# Fitting a nanobody to an acidic patch on GlpE

How does a binder grip a surface that is both charged and greasy? This site on the bacterial thiosulfate sulfurtransferase GlpE places acidic side chains beside aliphatic and aromatic ones. Carboxylates are costly to pull out of water without a polar partner, while their nonpolar neighbours benefit from being covered. Every structure and binding outcome here comes from computation, not from experiment.

Target sequence: MNNFKRISTTDANELILRQTNLIDIRDQNSFNTRHIDNAINLNDENIESFIKEADKKIPTIVYCYHGHSSQNAAQYLSSMGFTEVYSVDGGFEDWKKSVI

Starting nanobody: QVQLQESGGGLVQAGGSLRLSCVASGRSISTATMVWFRQAPGKERKFVAAISVLGIDYAESVKGRFTISRDNAKNTVHLQMNSLKPEDTAVYYCHSIGFLSKTQYWGKGTQVTVSS

In silico complex, binder last:
């Protein structure tokens, strides 16, 4: 039975140095304004294609605005066969403070 | 844009069964939260059942009698209604809530009338 894990932005910065699925679930305008480098903006229109096509065996890191809604998304991805799934505590609002 | 079309309502004797369908067009509902509501004349719209990627919920008044299900291949949600009672008489509405966007859509409703 697969579950997701919660991680800090510090841990997320370390983890993204590996090959990962980096997933931003914020709205398109927020994503286009600023996002973590190499993130994919996941939405209701592309989530099915992402699940069908993604490499489910590499780490998958999900973030939202503040780290709350990303937990539900992470849980769902875990149930769909993604083997190593994380939700970022504090979301983009905290994570943006630790990137240059 | 999602459009929701309910069908399967009608007149049925108490103790009978009906199967409602809600067909979605415009967007896949595979990750949406799909909800059935009902509204009796002069009453508030009431929750009946919901299906989401995280689980299924029922109102207490319908548990054991109604079953919600989803057929993703047909982009359709169903409500199987068994052991129908006159108090189940209502317009039944299909409702969709996007998983990530939370965008909401409503169907136009289908009449269910249960006679004694």
């Amino acid at each position: 039975m697969n579950n997701f894990k919660r991680i800090s932005t510090t841990d997320a910065n370390e983890l993204i140095l590996r090959q990962t699925n980096l997933i931003d679930i914020r709205d398109q305008n927020s994503f286009n304004t600023r996002h973590i480098d190499n993130a994919i903006n996941l939405n209701d229109e592309n989530i099915e294609s992402f699940i069908k096509e993604a490499d489910k065996k590499i780490p998958t890191i999900v973030y939202c605005y503040h780290g709350h809604s990303s937990q539900n998304a992470a849980q769902y991805l875990s149930s769909m066969g993604f083997t190593e799934v994380y939700s970022v505590d504090g979301g983009f609002e905290d994570w943006k403070k630790s990137v240059i | 844009q999602v459009q929701l079309q309910e069908s399967g309502g009608g007149l049925v004797q108490a103790g009978g069964s009906l199967r409602l369908s809600c067909v979605a067009s415009g967007r896949s509902i595979s990750t949406a939260t799909m909800v059935w509501f009902r509204q009796a004349p002069g009453k508030e719209r009431k929750f009946v059942a919901a299906i989401s990627v995280l689980g299924i919920d029922y109102a207490e008044s319908v548990k054991g009698r109604f079953t919600i299900s989803r057929d993703n291949a047909k982009n359709t949600v169903h409500l199987q209604m068994n052991s129908l009672k006159p108090e189940d008489t209502a317009v039944y509405y299909c409702h969709s809530i996007g998983f990530l966007s939370k965008t909401q859509y409503w169907g136009k409703g289908t009449q269910v009338t249960v006679s004694s």

Residues are numbered sequentially along each chain, not by an antibody scheme. At the start, the nanobody's CDR1 loop faces target residues Glu45, Glu48 and Tyr76, and CDR2 also meets Tyr76. CDR3 hydrogen-bonds to the target's Asp44 and lies against the nonpolar side chains nearby. A script picks the mutations, all in the nanobody, and each trial is compared with the current lead, initially the starting design.

Trial 1. What does T31L/S101F do? Thr31 in CDR1 rests against the target's Tyr76, and Ser101 in CDR3 hydrogen-bonds to its Asp44 through both backbone and side chain. Prediction: affinity decreases sharply, and no reliable binding pose emerges. Phenylalanine has no hydroxyl to offer the carboxylate, a plausible cost, though Leu31 may contribute too.

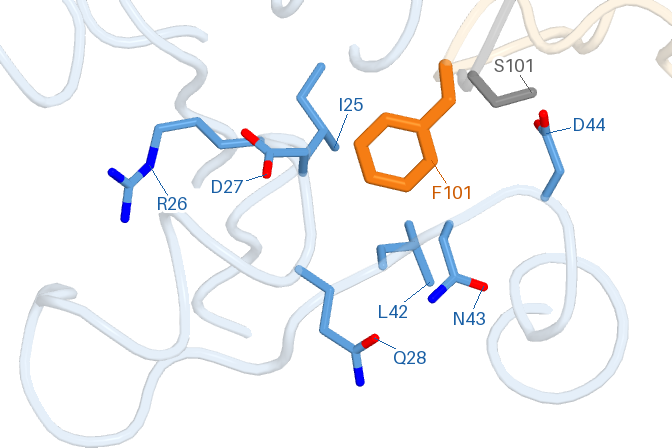
S101F near target residues Leu42, Asn43 and Asp44, with the old side chain in gray, the new one in orange and the target in blue. These views use one predicted model apiece and draw its polar contacts as dashes; the description keeps to bonds found in a majority of the models.

Trial 2. How does G98R/S101K fare beside an aspartate? In CDR3, Gly98 only grazes the target's Asp44, while Ser101 hydrogen-bonds to it. Prediction: affinity decreases steeply, and the nanobody's placement becomes uncertain. The charges are complementary, but two long side chains may not fit where such small ones sat.

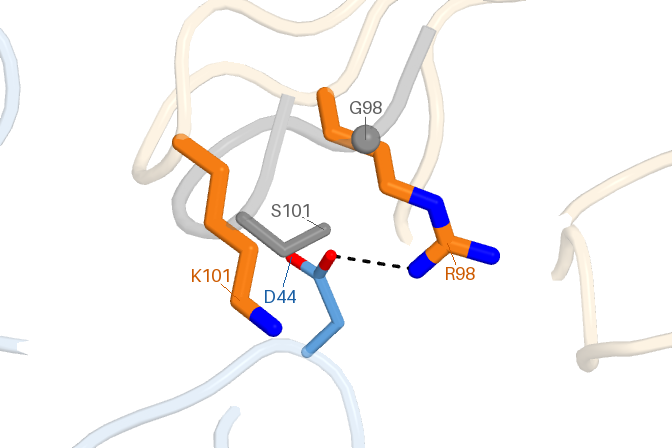
G98R and S101K beside the target's Asp44.

Trial 3. What about T31V/S101R? Thr31, against target Tyr76, keeps its shape but loses its hydroxyl, and Ser101, bonded to target Asp44, becomes cationic. Prediction: a large decrease in affinity, with no dependable pose. Three different replacements for Ser101 have now fared poorly, each with a partner mutation, hinting that its compact hydrogen bond matters.

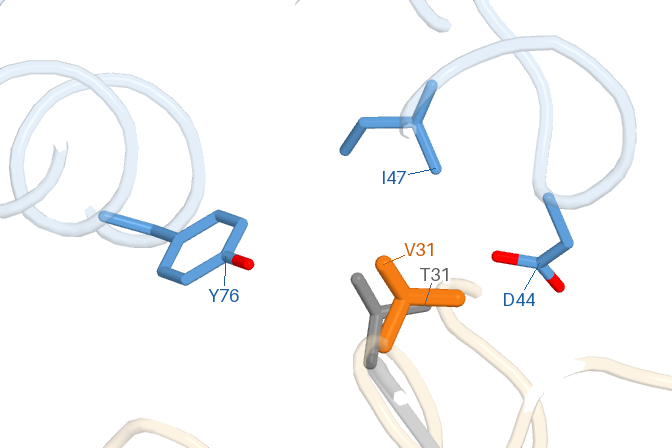
T31V laid onto the lead's pose, with target residues Asp44, Ile47 and Tyr76.

Trial 4. How does CDR1 respond to R27F/T31A? Arg27 lies along the target's Glu45 and forms a salt bridge with it, while Thr31 touches its Tyr76. Prediction: affinity decreases greatly, and no convincing complex forms. Removing a charge pair and shrinking a packing residue could each be responsible.

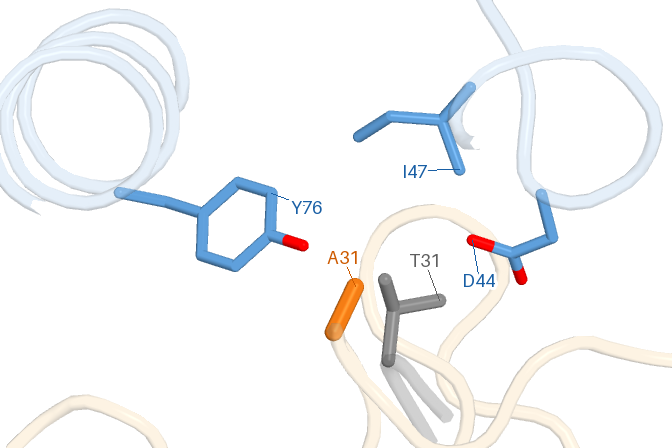
T31A near the target's Asp44, Ile47 and Tyr76.

Trial 5. What follows from S30P/G98R? Ser30 in CDR1 hydrogen-bonds to target Glu48, and Gly98 sits at the edge of target Asp44. Prediction: affinity decreases sharply, leaving the pose unresolved. Proline cannot donate a hydrogen bond and may reshape the loop, or arginine may crowd CDR3.

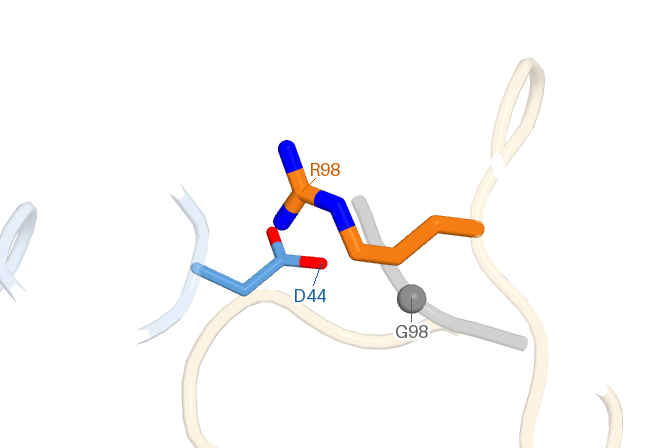
G98R superimposed on the lead's pose beside the target's Asp44.

Trial 6. What comes of the conservative pair L54I/F99Y? Leu54 in CDR2 brushes the target's Asn72 and Gln75. Phe99 in CDR3 nestles among target Ile47, Ala73 and Tyr76, with its backbone bonded to Asp44. Prediction: affinity decreases by a wide margin, with no trustworthy pose. The added hydroxyl may be unwelcome in that nonpolar recess, although Ile54 cannot be ruled out.

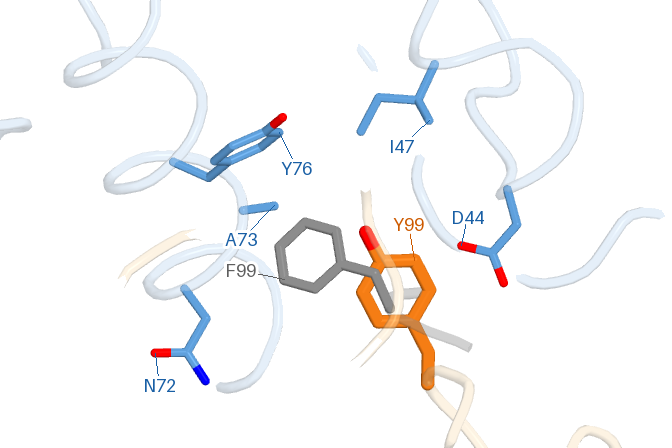
F99Y laid onto the lead's pose among target residues Ile47, Ala73 and Tyr76.

Trial 7. What happens with S28W/G98L? Ser28 in CDR1 hydrogen-bonds to target Glu48, and Gly98 has scant contact with target Asp44. Prediction: affinity increases, and this variant becomes the current lead. Leu98 now presses against Asp44, while Trp28 makes no lasting contact with GlpE. Leucine filling spare space is the likelier explanation, though neither mutation is tested alone.

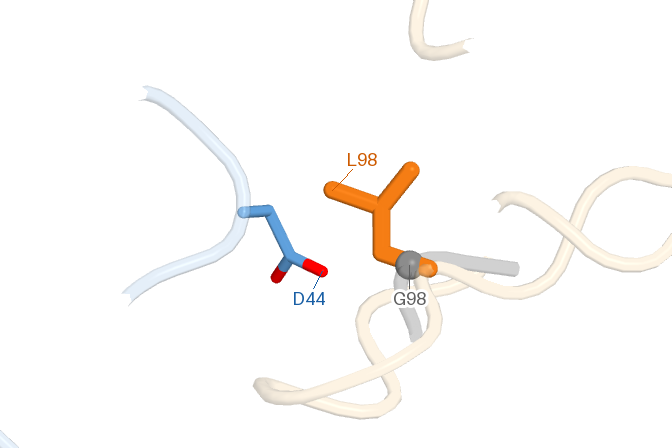
G98L next to the target's Asp44.

Trial 8. What does I29L/V53I change? Ile29 in CDR1 skims the target's Asp44, and Val53 in CDR2 leans on its Tyr76. Prediction: affinity decreases, so the current lead stands. Leu29 skims target Glu48 instead, and Ile53 still meets Tyr76. These similar contacts do not explain the loss.

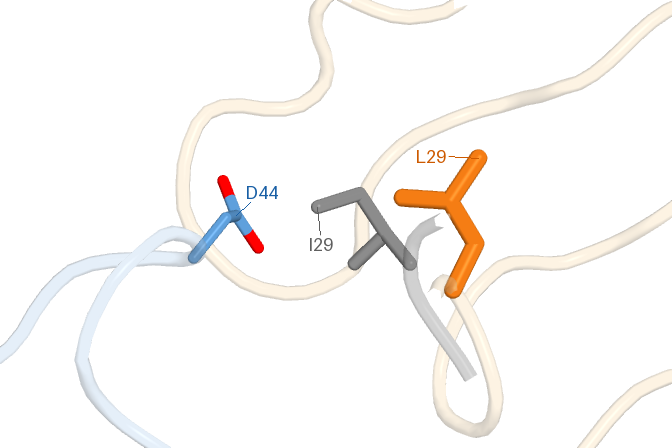
I29L near the target's Asp44.

Trial 9. How does R27N/L100M perform? Arg27 rests on target Glu45. Leu100 in CDR3 fits against target Ile25, Leu42, Asn43 and Asp44, also making a backbone hydrogen bond to the last. Prediction: affinity decreases heavily, and no pose can be trusted. Asparagine lacks arginine's reach and charge, and flexible methionine may fill leucine's niche less snugly.

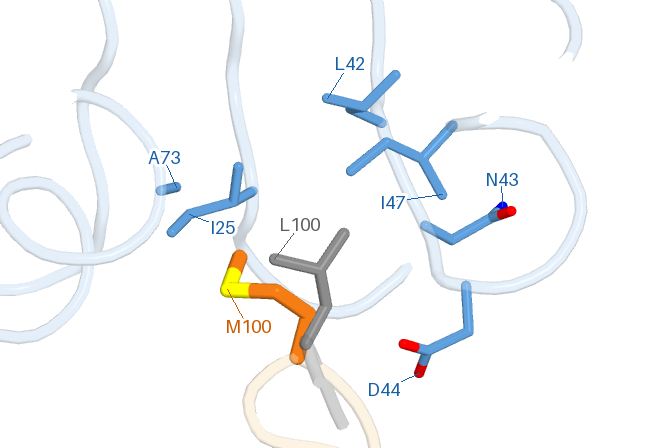
L100M overlaid on the lead's pose, with the target's Ile25, Leu42, Asn43 and Asp44.

Trial 10. What do the aromatic rings of S30W/L98F bring? Ser30 hydrogen-bonds to the target's Glu48, and Leu98 sits against its Asp44. Prediction: a steep decrease in affinity, without a settled pose. Either ring could be the wrong shape for its space.

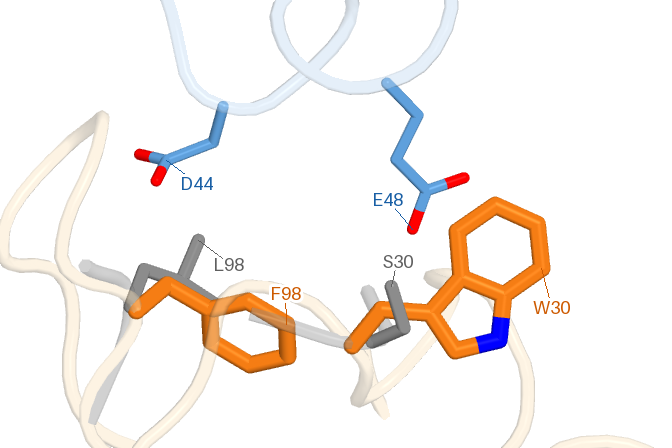
S30W and L98F laid onto the lead's pose near target Asp44 and Glu48.

Trial 11. Where does R27D/L98R take the design? Arg27, on target Glu45, turns negative, while Leu98, on target Asp44, turns positive. Prediction: affinity decreases sharply, with no credible docking. Asp27 is probably repelled by the acidic patch, and arginine at 98 has accompanied a large loss every time it has appeared.

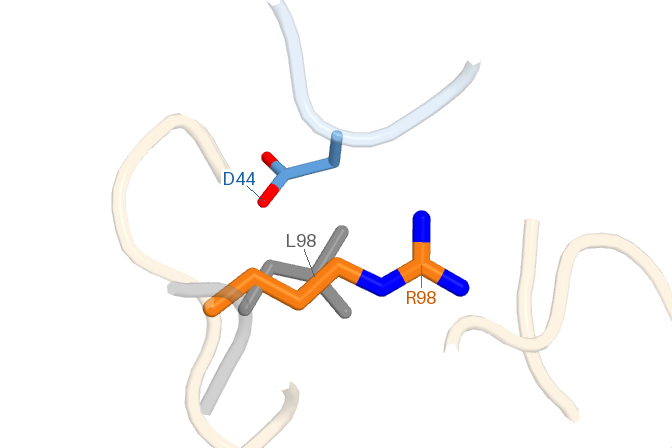
L98R superimposed on the lead's pose beside target Asp44.

Trial 12. What is the effect of S30Y/L54F? Ser30 donates a hydrogen bond to target Glu48, and Leu54 makes only glancing contact with target Asn72 and Gln75. Prediction: affinity increases greatly, and the current lead now carries both mutations alongside S28W/G98L. Tyr30 lies against the target's Glu48, and Phe54 covers its Gln75 and Tyr76. Elsewhere, nanobody Arg27 leaves target Glu45 for a salt bridge with Glu48, while Trp28 settles onto target Asp44 and Glu45. Broader packing across both loops probably explains the gain, which cannot be assigned to either mutation alone.

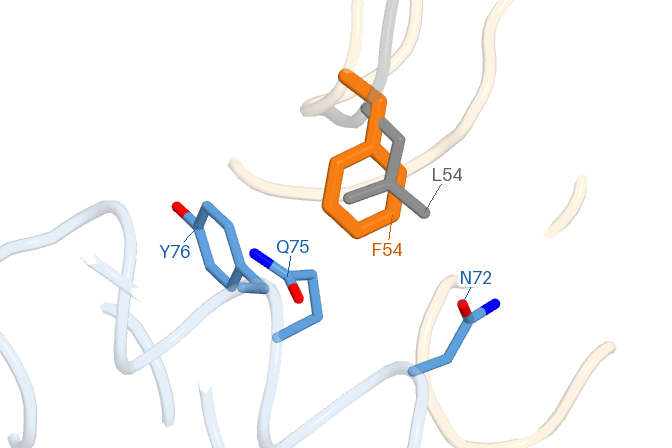
L54F with the target's Asn72, Gln75 and Tyr76.

Trial 13. How does the more polar W28R/F54H compare? Trp28 covers target Asp44 and Glu45, and Phe54 covers target Gln75 and Tyr76. Prediction: there is a large decrease in affinity. Arg28 forms a salt bridge with target Glu48, Arg27 switches from Glu48 to Glu45, and His54 merely brushes target Asn72. The target's Ile47 loses contact with nanobody Thr31 and gains Leu100. An extra charge pair apparently cannot repay the lost aromatic packing.

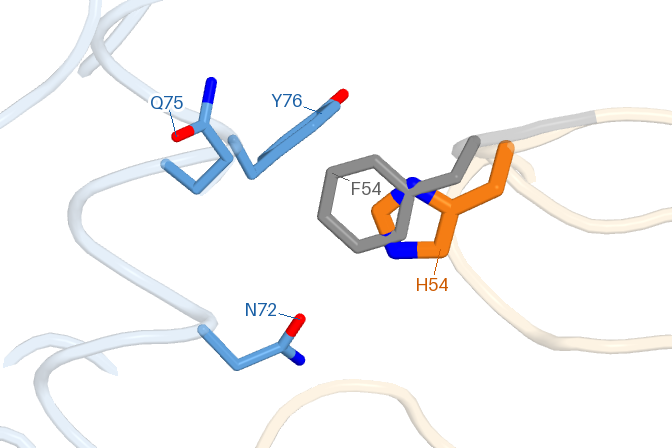
F54H near target residues Asn72, Gln75 and Tyr76.

Trial 14. What does W28S/Y30R do to CDR1? Trp28 lies over the target's Asp44 and Glu45, and Tyr30 over its Glu48. Prediction: affinity decreases drastically, and the pose is left in doubt. Serine held position 28 in the starting design, so the trouble may lie with Arg30 or with losing both rings together.

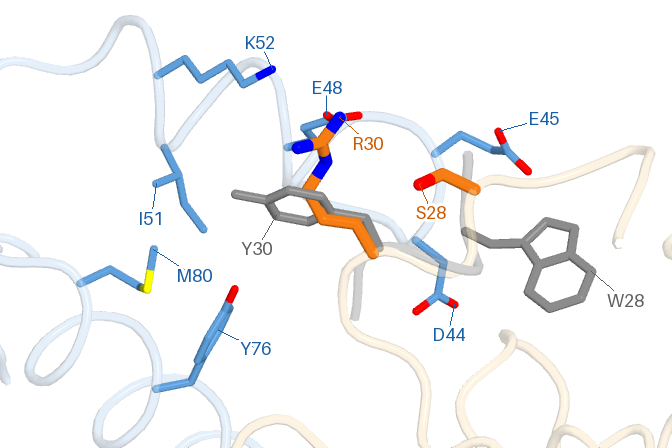
W28S and Y30R laid onto the lead's pose, with target residues including Asp44, Glu45 and Glu48.

Trial 15. How does CDR3 take L98F/F99T? Leu98 abuts target Asp44, while Phe99 bonds to it through the backbone and contacts target Ile47, Ala73 and Tyr76. Prediction: affinity decreases severely, with no reliable complex. Threonine probably leaves much of the recess empty, and a ring one position earlier may be unable to compensate.

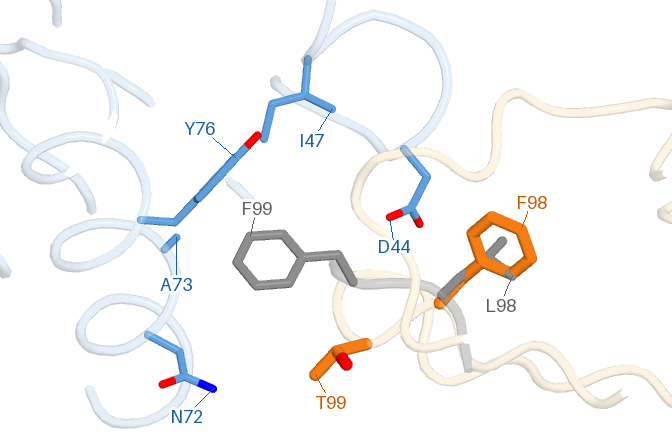
L98F and F99T overlaid on the lead's pose near the target's Asp44, Ile47, Ala73 and Tyr76.

Trial 16. What results from W28N/L98Y? Both Trp28 and Leu98 touch the target's Asp44, and Trp28 also reaches its Glu45. Prediction: affinity decreases sharply, and the binding mode is unclear. Asparagine offers less surface than tryptophan, and tyrosine, like phenylalanine, may be too bulky at 98.

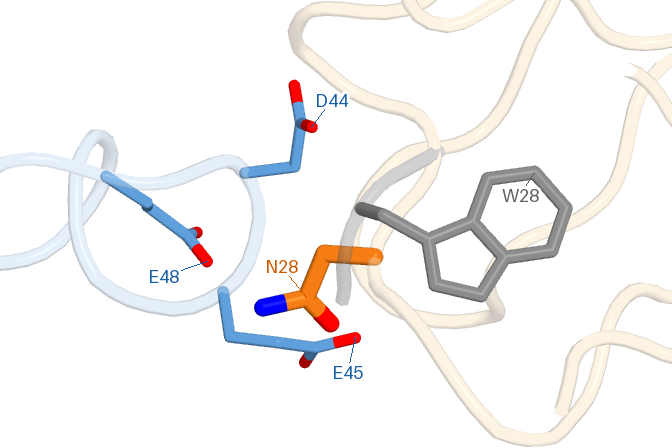
W28N superimposed on the lead's pose with target Asp44, Glu45 and Glu48.

Trial 17. What happens under R27H/L100M? Arg27 pairs with target Glu48. Leu100 contacts target Ile25, Leu42 and Asn43, and its backbone bonds to Asp44. Prediction: a major decrease in affinity, with no firm pose. Short, mostly neutral histidine is probably a poor salt-bridge partner, but Met100 also appeared in trial 9 and may share the blame.

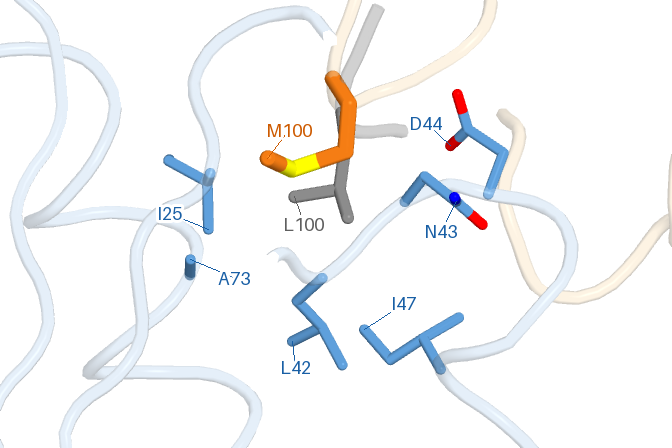
L100M laid onto the lead's pose beside the target's Ile25, Leu42, Asn43 and Asp44.

Trial 18. What do the similar-sized replacements in T31V/L98M do? Thr31 touches target Ile47 and Tyr76, and Leu98 touches target Asp44. Prediction: affinity decreases greatly. Met98 still meets Asp44, but Val31 retains only Tyr76, and nanobody Arg27 loses its salt bridge to target Glu48. CDR1 may have shifted, perhaps for want of the threonine hydroxyl.

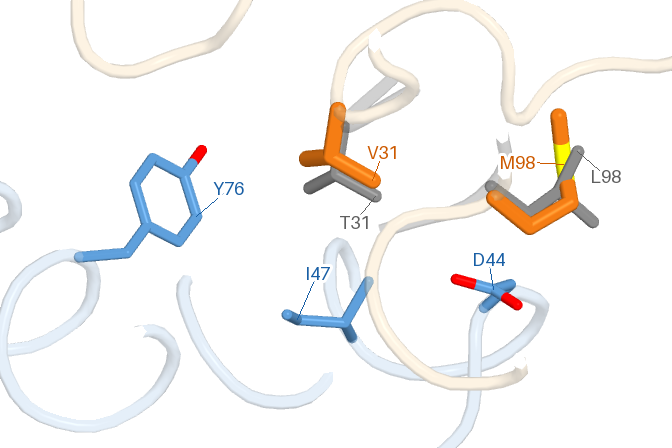
T31V and L98M with target residues Asp44, Ile47 and Tyr76.

The best design overall comes from trial 12 and carries S28W/S30Y/L54F/G98L. Its predicted affinity is far above that of the starting nanobody, though the modelled interface is only moderately confident.

Final nanobody: QVQLQESGGGLVQAGGSLRLSCVASGRWIYTATMVWFRQAPGKERKFVAAISVFGIDYAESVKGRFTISRDNAKNTVHLQMNSLKPEDTAVYYCHSILFLSKTQYWGKGTQVTVSS

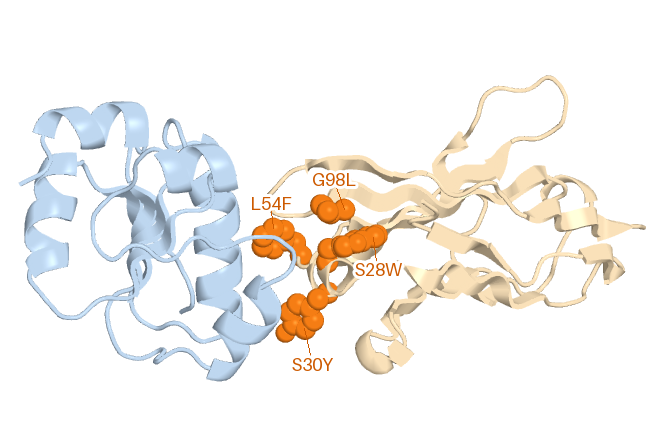
The whole final complex, with GlpE in pale blue, the nanobody in pale orange and the side chains that differ from the start as orange spheres.

So what does GlpE want from a binder? Because the mutations all came in pairs, preferences at single positions remain inferences. In CDR3, the predictions favor leucine at 98 against target Asp44, phenylalanine at 99 among target Ile47, Ala73 and Tyr76, and leucine at 100 beside target Ile25 and Leu42. Small, polar Ser101 and the backbone of residues 99 to 101 supply hydrogen bonds to the target's Asp44.

In CDR1, they favor arginine at 27 for a salt bridge, with Trp28 and Tyr30 lying over the target's acidic side chains and Thr31 against its Ile47 and Tyr76. In CDR2, they favor Val53 and an aromatic Phe54 around the target's Tyr76.

The predictions argue against neutralizing or reversing the charge at nanobody position 27, putting rings or long flexible chains at 98, adding polar groups at 99, or enlarging 101. They also discourage adding positive charge simply because the site is acidic: every variant with a new arginine or lysine is predicted to bind much more weakly.